# Shaping a nanobody against an armadillo repeat protein

A leucine on one of the target's helices lies at the heart of this site, between charged residues on one side and a loop bearing two aspartates on the other. The target is an armadillo repeat-containing domain-containing protein from birds (Neognathae), and its sequence may represent just one domain. None of these nanobodies was made or assayed, so every structure and outcome is computed.

Target sequence: MEEIPPSPHSVDADALQKLIHLLKATDDPLIQEQALITLSNSAAFSVNQDIIRNLGGLSVIGGMLLDCAPAVKEKALNALNNLSMNIKNQEEIQVSLLEGKNRSN

Starting nanobody: QVQLQESGGGLVQAGGSLRLSCKASGIAVSLYLMTWYRQAPGKERELVALILGDSVIITVDSVKGRFTISRDNVQNTVYLEMNNLKPEDTAVYYCNARKDRYGPSYWGQGTQVTVSS

In silico complex, binder last:
């Protein structure tokens, strides 16, 4: 096990897990929006794209496209756009969007 | 029974500092999503800061660098330290606790912060 010094662009997996949990812990669109902004900024970096996928974040963020305030949906799309830079994420995101669309219709 | 009691508000000059406290009973603040909101007259409620567990702290951009949320689990209290206060920070500040999206949300009665120019 190696200790990696913190950098301004990395977020450890525990923080990402708690941010994903925060999206599920509240229905307050103000909190959801801020959590999604933080996740989207983290998702600009490839290491975090893998971590967010492995934590189940793609499904959670994809589900935010249903029955949420417009500002929340916009931030979820921004986060998914960054997450889609990772090829392993692309198919999983597409499945999550399809499931969300079917439930909303 | 769950109660949240805010304190520490008041009148302060621009550039000054205040520390708000939210003392909880009936819940452990370490197990809840603890959030500070504020609402100025005629405006919508806005998020200020939140703390969840040991590693998630979110502070909104308008107060980032000036406000700090913290928690004391022994005193069962959440704090909002407010520095370099501006007239636009004038509002009633509310503490909120919630364990999950399907359960109840608990609110304090609020504390007034007034920042004079």
């Amino acid at each position: 096990m190696e200790e990696i010094p913190p950098s301004p662009h990395s977020v450890d997996a525990d923080a990402l897990q708690k941010l994903i949990h925060l999206l599920k812990a509240t229905d307050d669109p103000l909190i959801q929006e801020q959590a999604l902004i933080t996740l989207s900024n983290s998702a600009a970096f490839s290491v975090n794209q893998d971590i967010i996928r492995n934590l189940g974040g793609l499904s959670v963020i994809g589900g935010m496209l249903l029955d949420c305030a417009p500002a929340v949906k916009e931030k979820a799309l921004n986060a998914l756009n960054n997450l889609s830079m990772n090829i392993k994420n692309q198919e999983e995101i597409q499945v999550s969007l399809l499931e969300g669309k079917n439930r909303s219709n | 029974q769950v109660q949240l009691q805010e304190s520490g508000g008041g009148l302060v000059q621009a550039g000054g500092s205040l520390r708000l406290s939210c003392k909880a009973s009936g819940i452990a603040v370490s197990l809840y999503l603890m959030t500070w909101y504020r609402q100025a007259p005629g405006k919508e409620r806005e998020l200020v800061a939140l703390i969840l567990g040991d590693s998630v702290i979110i502070t909104v951009d308008s107060v980032k660098g000036r406000f700090t949320i913290s928690r004391d689990n022994v005193q069962n209290t959440v704090y909002l330290e407010m520095n370099n206060l501006k007239p636009e920070d004038t509002a009633v500040y509310y503490c909120n606790a919630r364990k999950d999206r399907y359960g109840p949300s608990y609110w304090g009665q609020g504390t007034q912060v007034t920042v004079s120019s």

Numbering runs sequentially along each chain and follows no antibody scheme.

In the starting model, binder L33, L50 and L52 gathered around that leucine, target L22. Framework residues L47 and V60, with I58 of CDR2, covered target L30, I31, Q34 and A35. Binder R98 and R45 formed salt bridges with target D27 and D28, respectively. Each round tested a mutation on the best design so far.

## Round 1: D54R

D54R was predicted to weaken binding and was dropped. Binder D54, in CDR2, had no steady contact with the target, yet the arginine variant could not be positioned with confidence. No lost contact explains this, though reversing the charge may have disturbed the loop or its electrostatics.

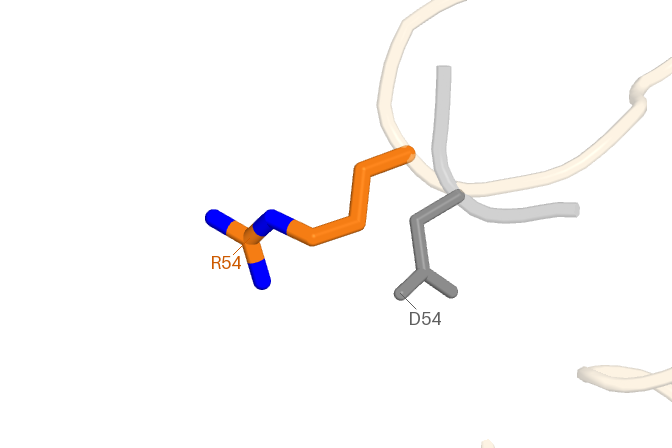
D54R, with no target residue close enough to draw; close-ups show the old side chain in gray, the new one in orange and target residues in blue. Dashes in these pictures mark polar contacts in a single prediction; a bond that most other predictions lack is treated as absent in the text.

## Round 2: R101Y

With R101Y, predicted affinity decreased. Binder R101, in CDR3, had rested on target K24, A25 and T26 and shared a backbone-to-backbone hydrogen bond with A25. The tyrosine variant had no reliable binding geometry and was discarded. A flexible, positive side chain may suit this acidic loop better than a neutral ring.

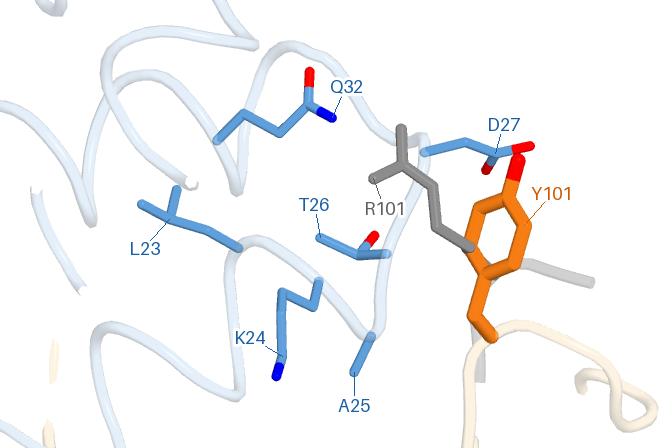
R101Y beside target K24, A25, T26 and D27.

## Round 3: T35S

The T35S variant was predicted to bind worse, so threonine stayed. Binder T35, in CDR1, only grazed target I31, but removing its methyl group left the complex uncertain. So faint a contact explains little, and the methyl may instead support neighbouring binder side chains.

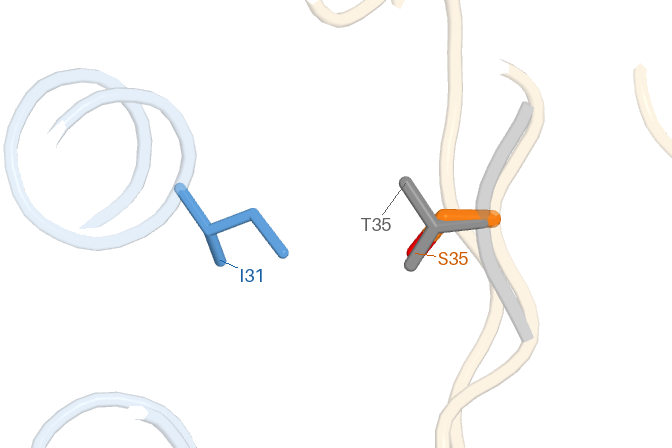
T35S laid onto the earlier design's pose, near target I31.

## Round 4: L33I

L33I made the modelled interaction much stronger and became the best design so far. At this CDR1 position, both leucine and isoleucine packed against target L22, while binder R101 lost its contact with target K24. These contacts do not account for the gain. Isoleucine branches nearer the backbone and may simply have fitted the available space better.

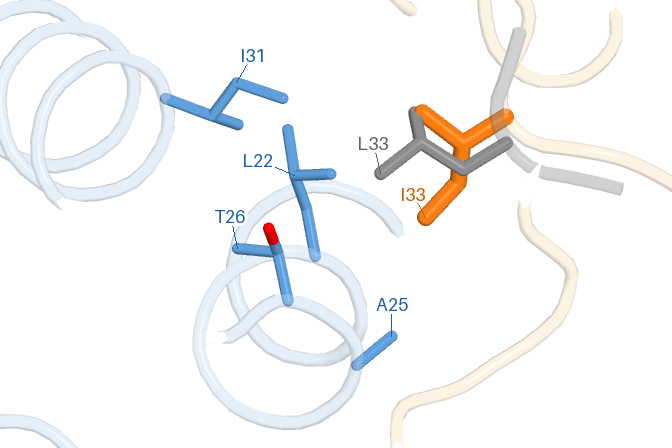
L33I among target L22, A25, T26 and I31.

## Round 5: G53N

G53N was predicted to weaken binding greatly and was rejected. Binder G53, in CDR2, had just brushed target K18, and with asparagine no dependable arrangement emerged. Glycine allows tight turns and close approaches, so a side chain here may have strained the loop or crowded the target helix.

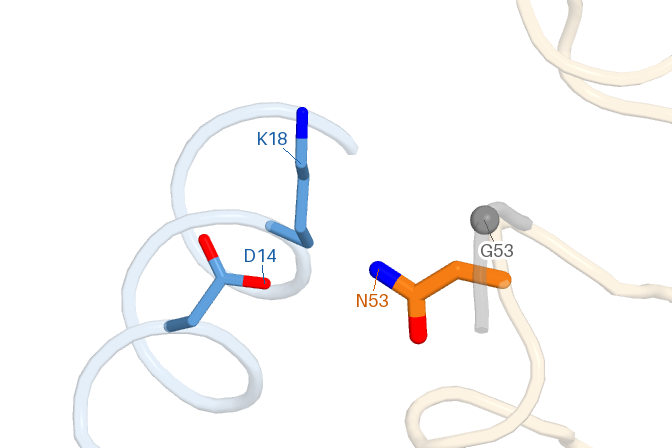
G53N near target D14 and K18.

## Round 6: R101K

R101K increased predicted affinity and was carried forward alongside I33. By now, binder R101 held only its backbone hydrogen bond to target A25. Lysine kept that bond and added packing against target A25, T26 and D27, although binder L52 lost touch with target K18. The slimmer side chain probably lay more easily along the loop while preserving the positive charge.

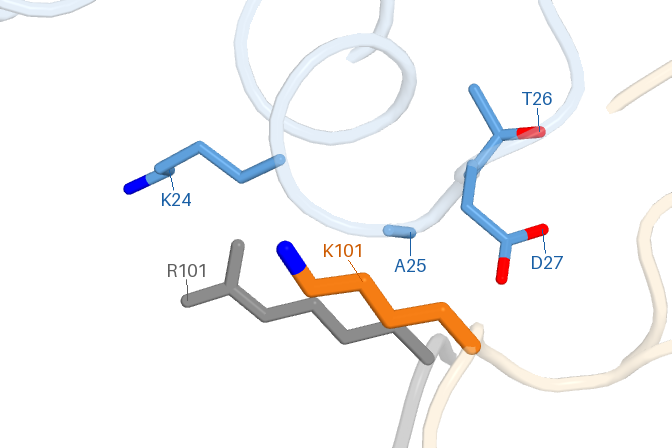
R101K along target K24, A25, T26 and D27.

## Round 7: V56I

The modelled interaction became much weaker with V56I, and valine was retained. Binder V56, in CDR2, had contacted target A15, K18 and L19. Isoleucine kept only the last two, and neighbouring binder S55 also lost A15. The extra carbon may have been hard to accommodate on a branched side chain, nudging the loop off the start of the helix.

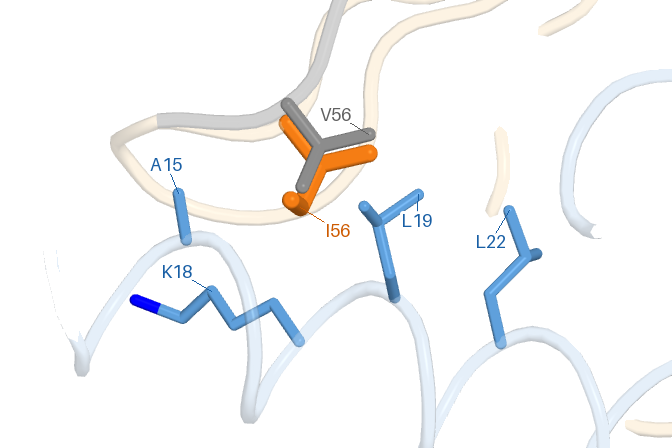
V56I facing target A15, K18, L19 and L22.

## Round 8: R98M

R98M left predicted affinity about the same and was not adopted. Binder R98, in CDR3, gave up its salt bridge with target D27, and methionine settled against target T26. Meanwhile, binder K101 formed its own salt bridge with D27, which may have offset the loss.

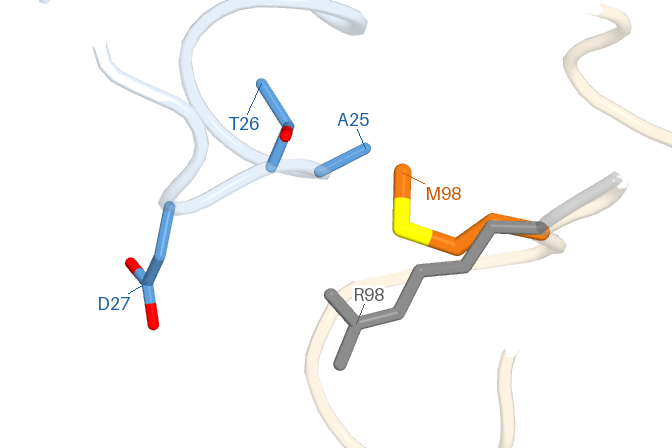
R98M near target A25, T26 and D27.

## Round 9: V56Q

With V56Q, predicted binding was essentially unchanged, so valine stayed. Glutamine held none of valine's contacts with target A15, K18 and L19. Binder S55 lost target D14 and A15, and binder L52 lost target L22. In exchange, S55 hydrogen-bonded to target K18, and binder I57 packed on K18 and L19. CDR2 apparently found a comparable arrangement, which it had not managed with isoleucine.

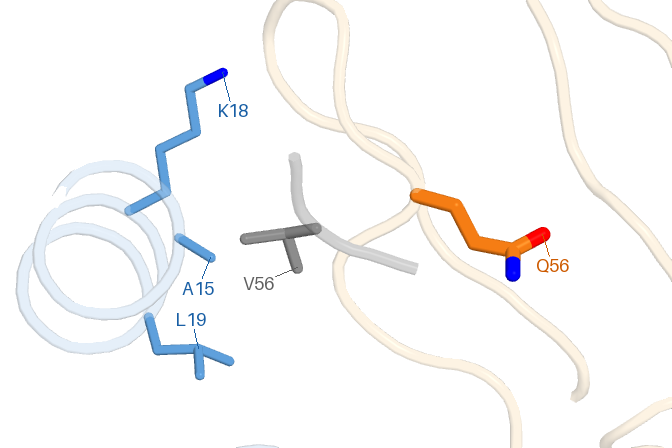
V56Q beside target A15, K18 and L19.

## Round 10: D100W

The D100W variant was predicted to bind far worse and was set aside. Binder D100, in CDR3, had packed against target A25, whereas tryptophan scarcely reached it. A large ring thus added no useful contact, and losing aspartate may also have changed the shape of CDR3.

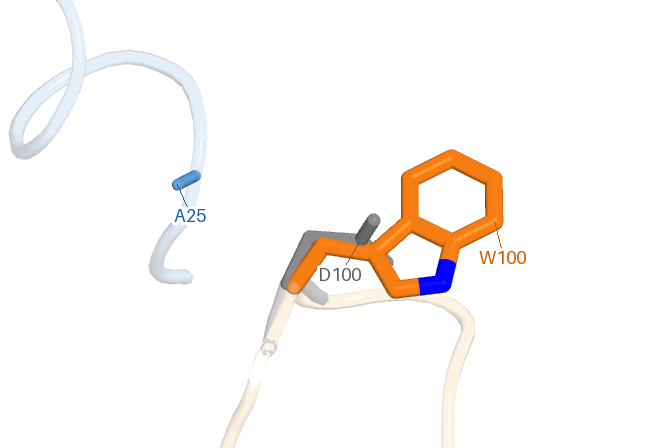
D100W next to target A25.

## Round 11: K101Y

K101Y weakened the modelled interaction, and lysine was kept. Tyrosine preserved the backbone hydrogen bond to target A25 and the packing on A25 and D27, but lost T26. Binder R98 traded its D27 salt bridge for a hydrogen bond to the A25 backbone, and binder D100 left A25. Binder L52 shifted from target L22 to K18, while the backbone of binder K99 bonded to target H21. As in round 2, tyrosine seemed to suit this loop less than a positive residue.

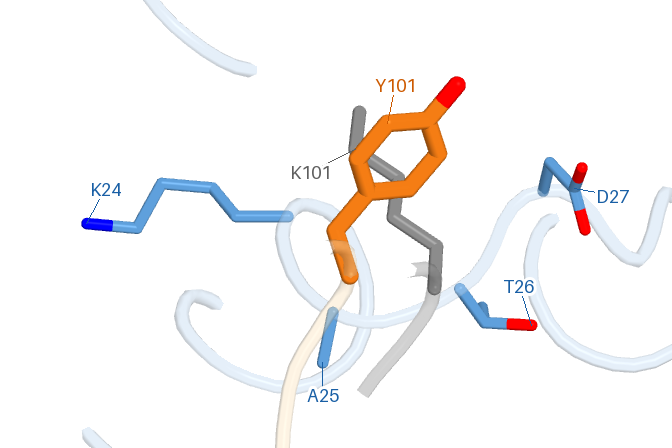
K101Y against target K24, A25, T26 and D27.

## Round 12: L50S

Predicted affinity fell sharply with L50S, which was dropped. Binder L50, in CDR2, had bridged target L22 and I31, and serine held neither. Binder L52 also lost L22, and binder S55 lost target D14 and A15. Binder Y37 gained packing on target D28 and L30, and binder R45 a salt bridge with D28, but these evidently could not replace a central hydrophobic contact.

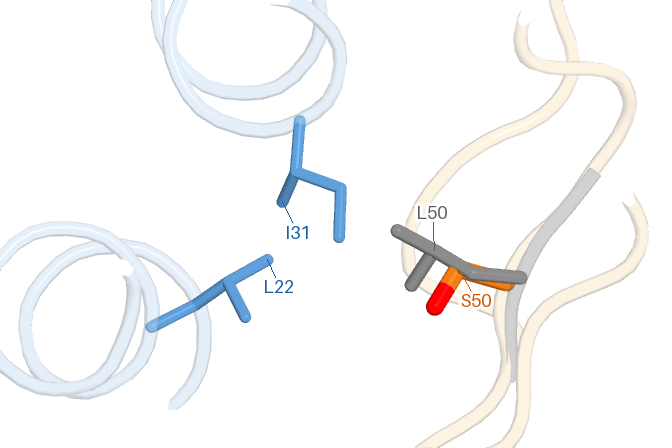
L50S opposite target L22 and I31.

## Round 13: D54A

D54A was predicted to bind worse and was not kept. Neither aspartate nor alanine at this CDR2 position contacted the target steadily, and the only difference was added packing of binder Y37 on target D28. The contacts leave the result unexplained. Since arginine also fared worse, aspartate may contribute indirectly, through loop shape or charge.

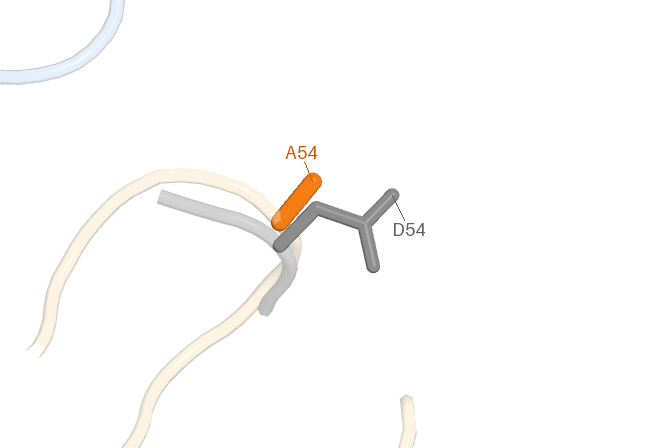
D54A, with no target residue near enough to be shown.

## Round 14: I33Y

I33Y was predicted to strengthen binding and joined K101 in the best design so far. Binder I33 had packed only on target L22. Tyrosine kept that contact, extended to target A25 and I31, and hydrogen-bonded to T26 and the backbone of A25. Binder Y37 also gained packing on target D28, and binder L52 on target K18. A ring tipped with a hydroxyl plausibly suits this spot, where hydrophobic helix surfaces meet a polar loop.

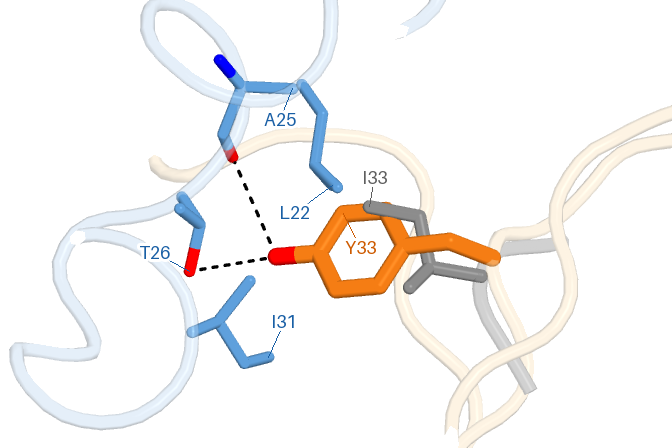
I33Y among target L22, A25, T26 and I31.

## Round 15: L50W

L50W made the modelled interaction far weaker, so leucine remained. Where binder L50 had fitted against target L22 and I31, the tryptophan variant yielded no trustworthy placement. Together with serine's result, this suggests a space that needs hydrophobic filling but cannot take a bulky double ring.

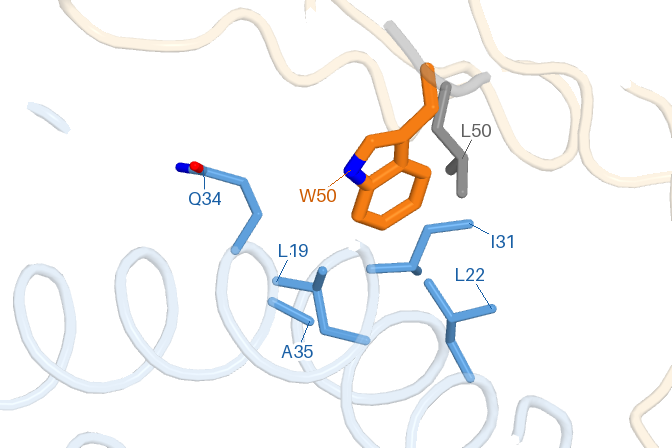
L50W near target L19, L22, I31, Q34 and A35.

## Round 16: S55N

S55N made no clear difference to predicted affinity and was not carried forward. Binder S55, in CDR2, had hydrogen-bonded to target D14 and packed on A15. Asparagine kept both and added hydrogen bonds to target D12 and K18, while binder Y33 lost its bond to the target A25 backbone. That loss may have cancelled the gain, or the new bonds may have been worth little in competition with water.

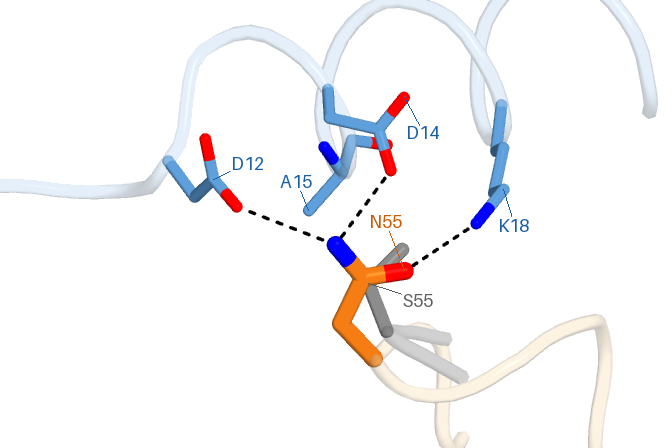
S55N beside target D12, D14, A15 and K18.

## Round 17: R98M

R98M, now tested alongside Y33, greatly decreased predicted affinity and was rejected. As in round 8, methionine packed on target T26 and binder K101 took over the salt bridge with target D27. This time, however, binder Y33 lost its hydrogen bonds to target A25 and T26 and its packing on I31, gaining only a bond to target H21. The same mutation probably cost more here because it unsettled the tyrosine.

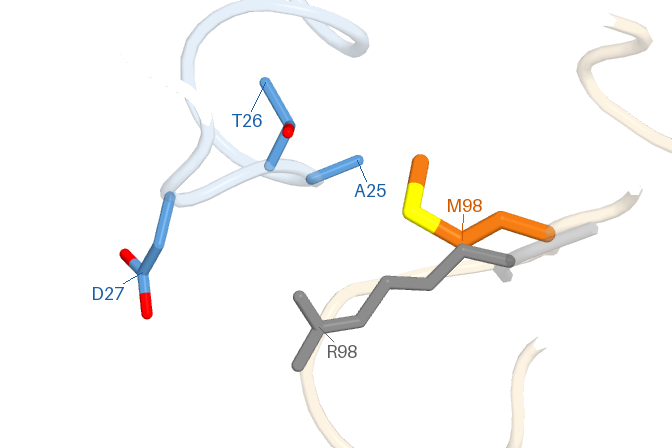
R98M close to target A25, T26 and D27.

## Round 18: D100P

D100P was predicted to weaken binding severely and was discarded. Binder D100 had rested against target A25, and the proline variant could not be placed convincingly. Proline restricts the backbone and removes its amide hydrogen. As with tryptophan, the replacement may have distorted CDR3 next to binder K101.

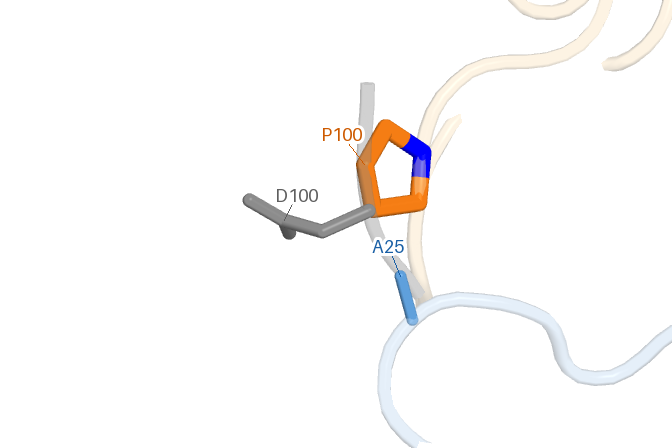
D100P beside target A25.

## The resulting design

The best design overall came from round 14 and carried L33Y/R101K relative to the start, having passed through isoleucine at position 33. It was predicted to bind far better than the starting nanobody, with a confidently modelled interface.

Final nanobody: QVQLQESGGGLVQAGGSLRLSCKASGIAVSLYYMTWYRQAPGKERELVALILGDSVIITVDSVKGRFTISRDNVQNTVYLEMNNLKPEDTAVYYCNARKDKYGPSYWGQGTQVTVSS

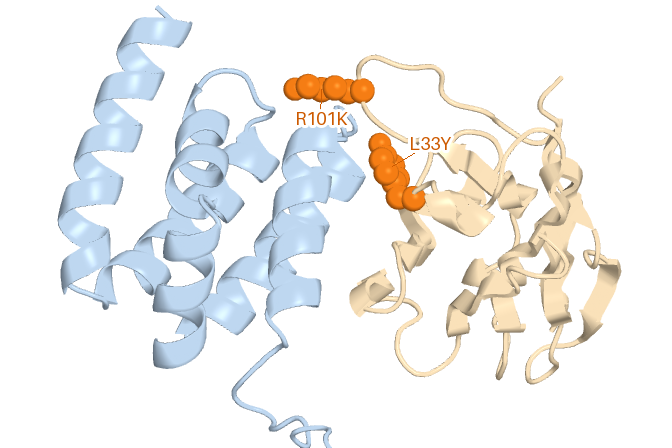
The whole final complex, with the target in pale blue, the binder in pale orange and the side chains that differ from the start as orange spheres.

## What this target wants from a binder

The predictions favor well-fitted hydrophobic cover over target L22 and I31. Binder position 50 did best with leucine, and position 33 with a tyrosine that also hydrogen-bonded to the adjacent loop. Binder L47, I58 and V60 extended the cover toward target Q34, while Y37 and R45 engaged target D28, although none of these was varied.

Along target A25 to D27, the models favor positive side chains: lysine at binder position 101, and arginine at 98, especially with Y33 present. Near target D14 to L19, they accept serine or asparagine at binder position 55, and valine or glutamine at 56.

The predictions argue against serine or tryptophan at binder position 50, isoleucine at 56 and tyrosine at 101. They also favor leaving binder T35, G53, D54 and D100 alone, since every replacement tried was predicted to weaken binding even though these residues made little or no contact with the target.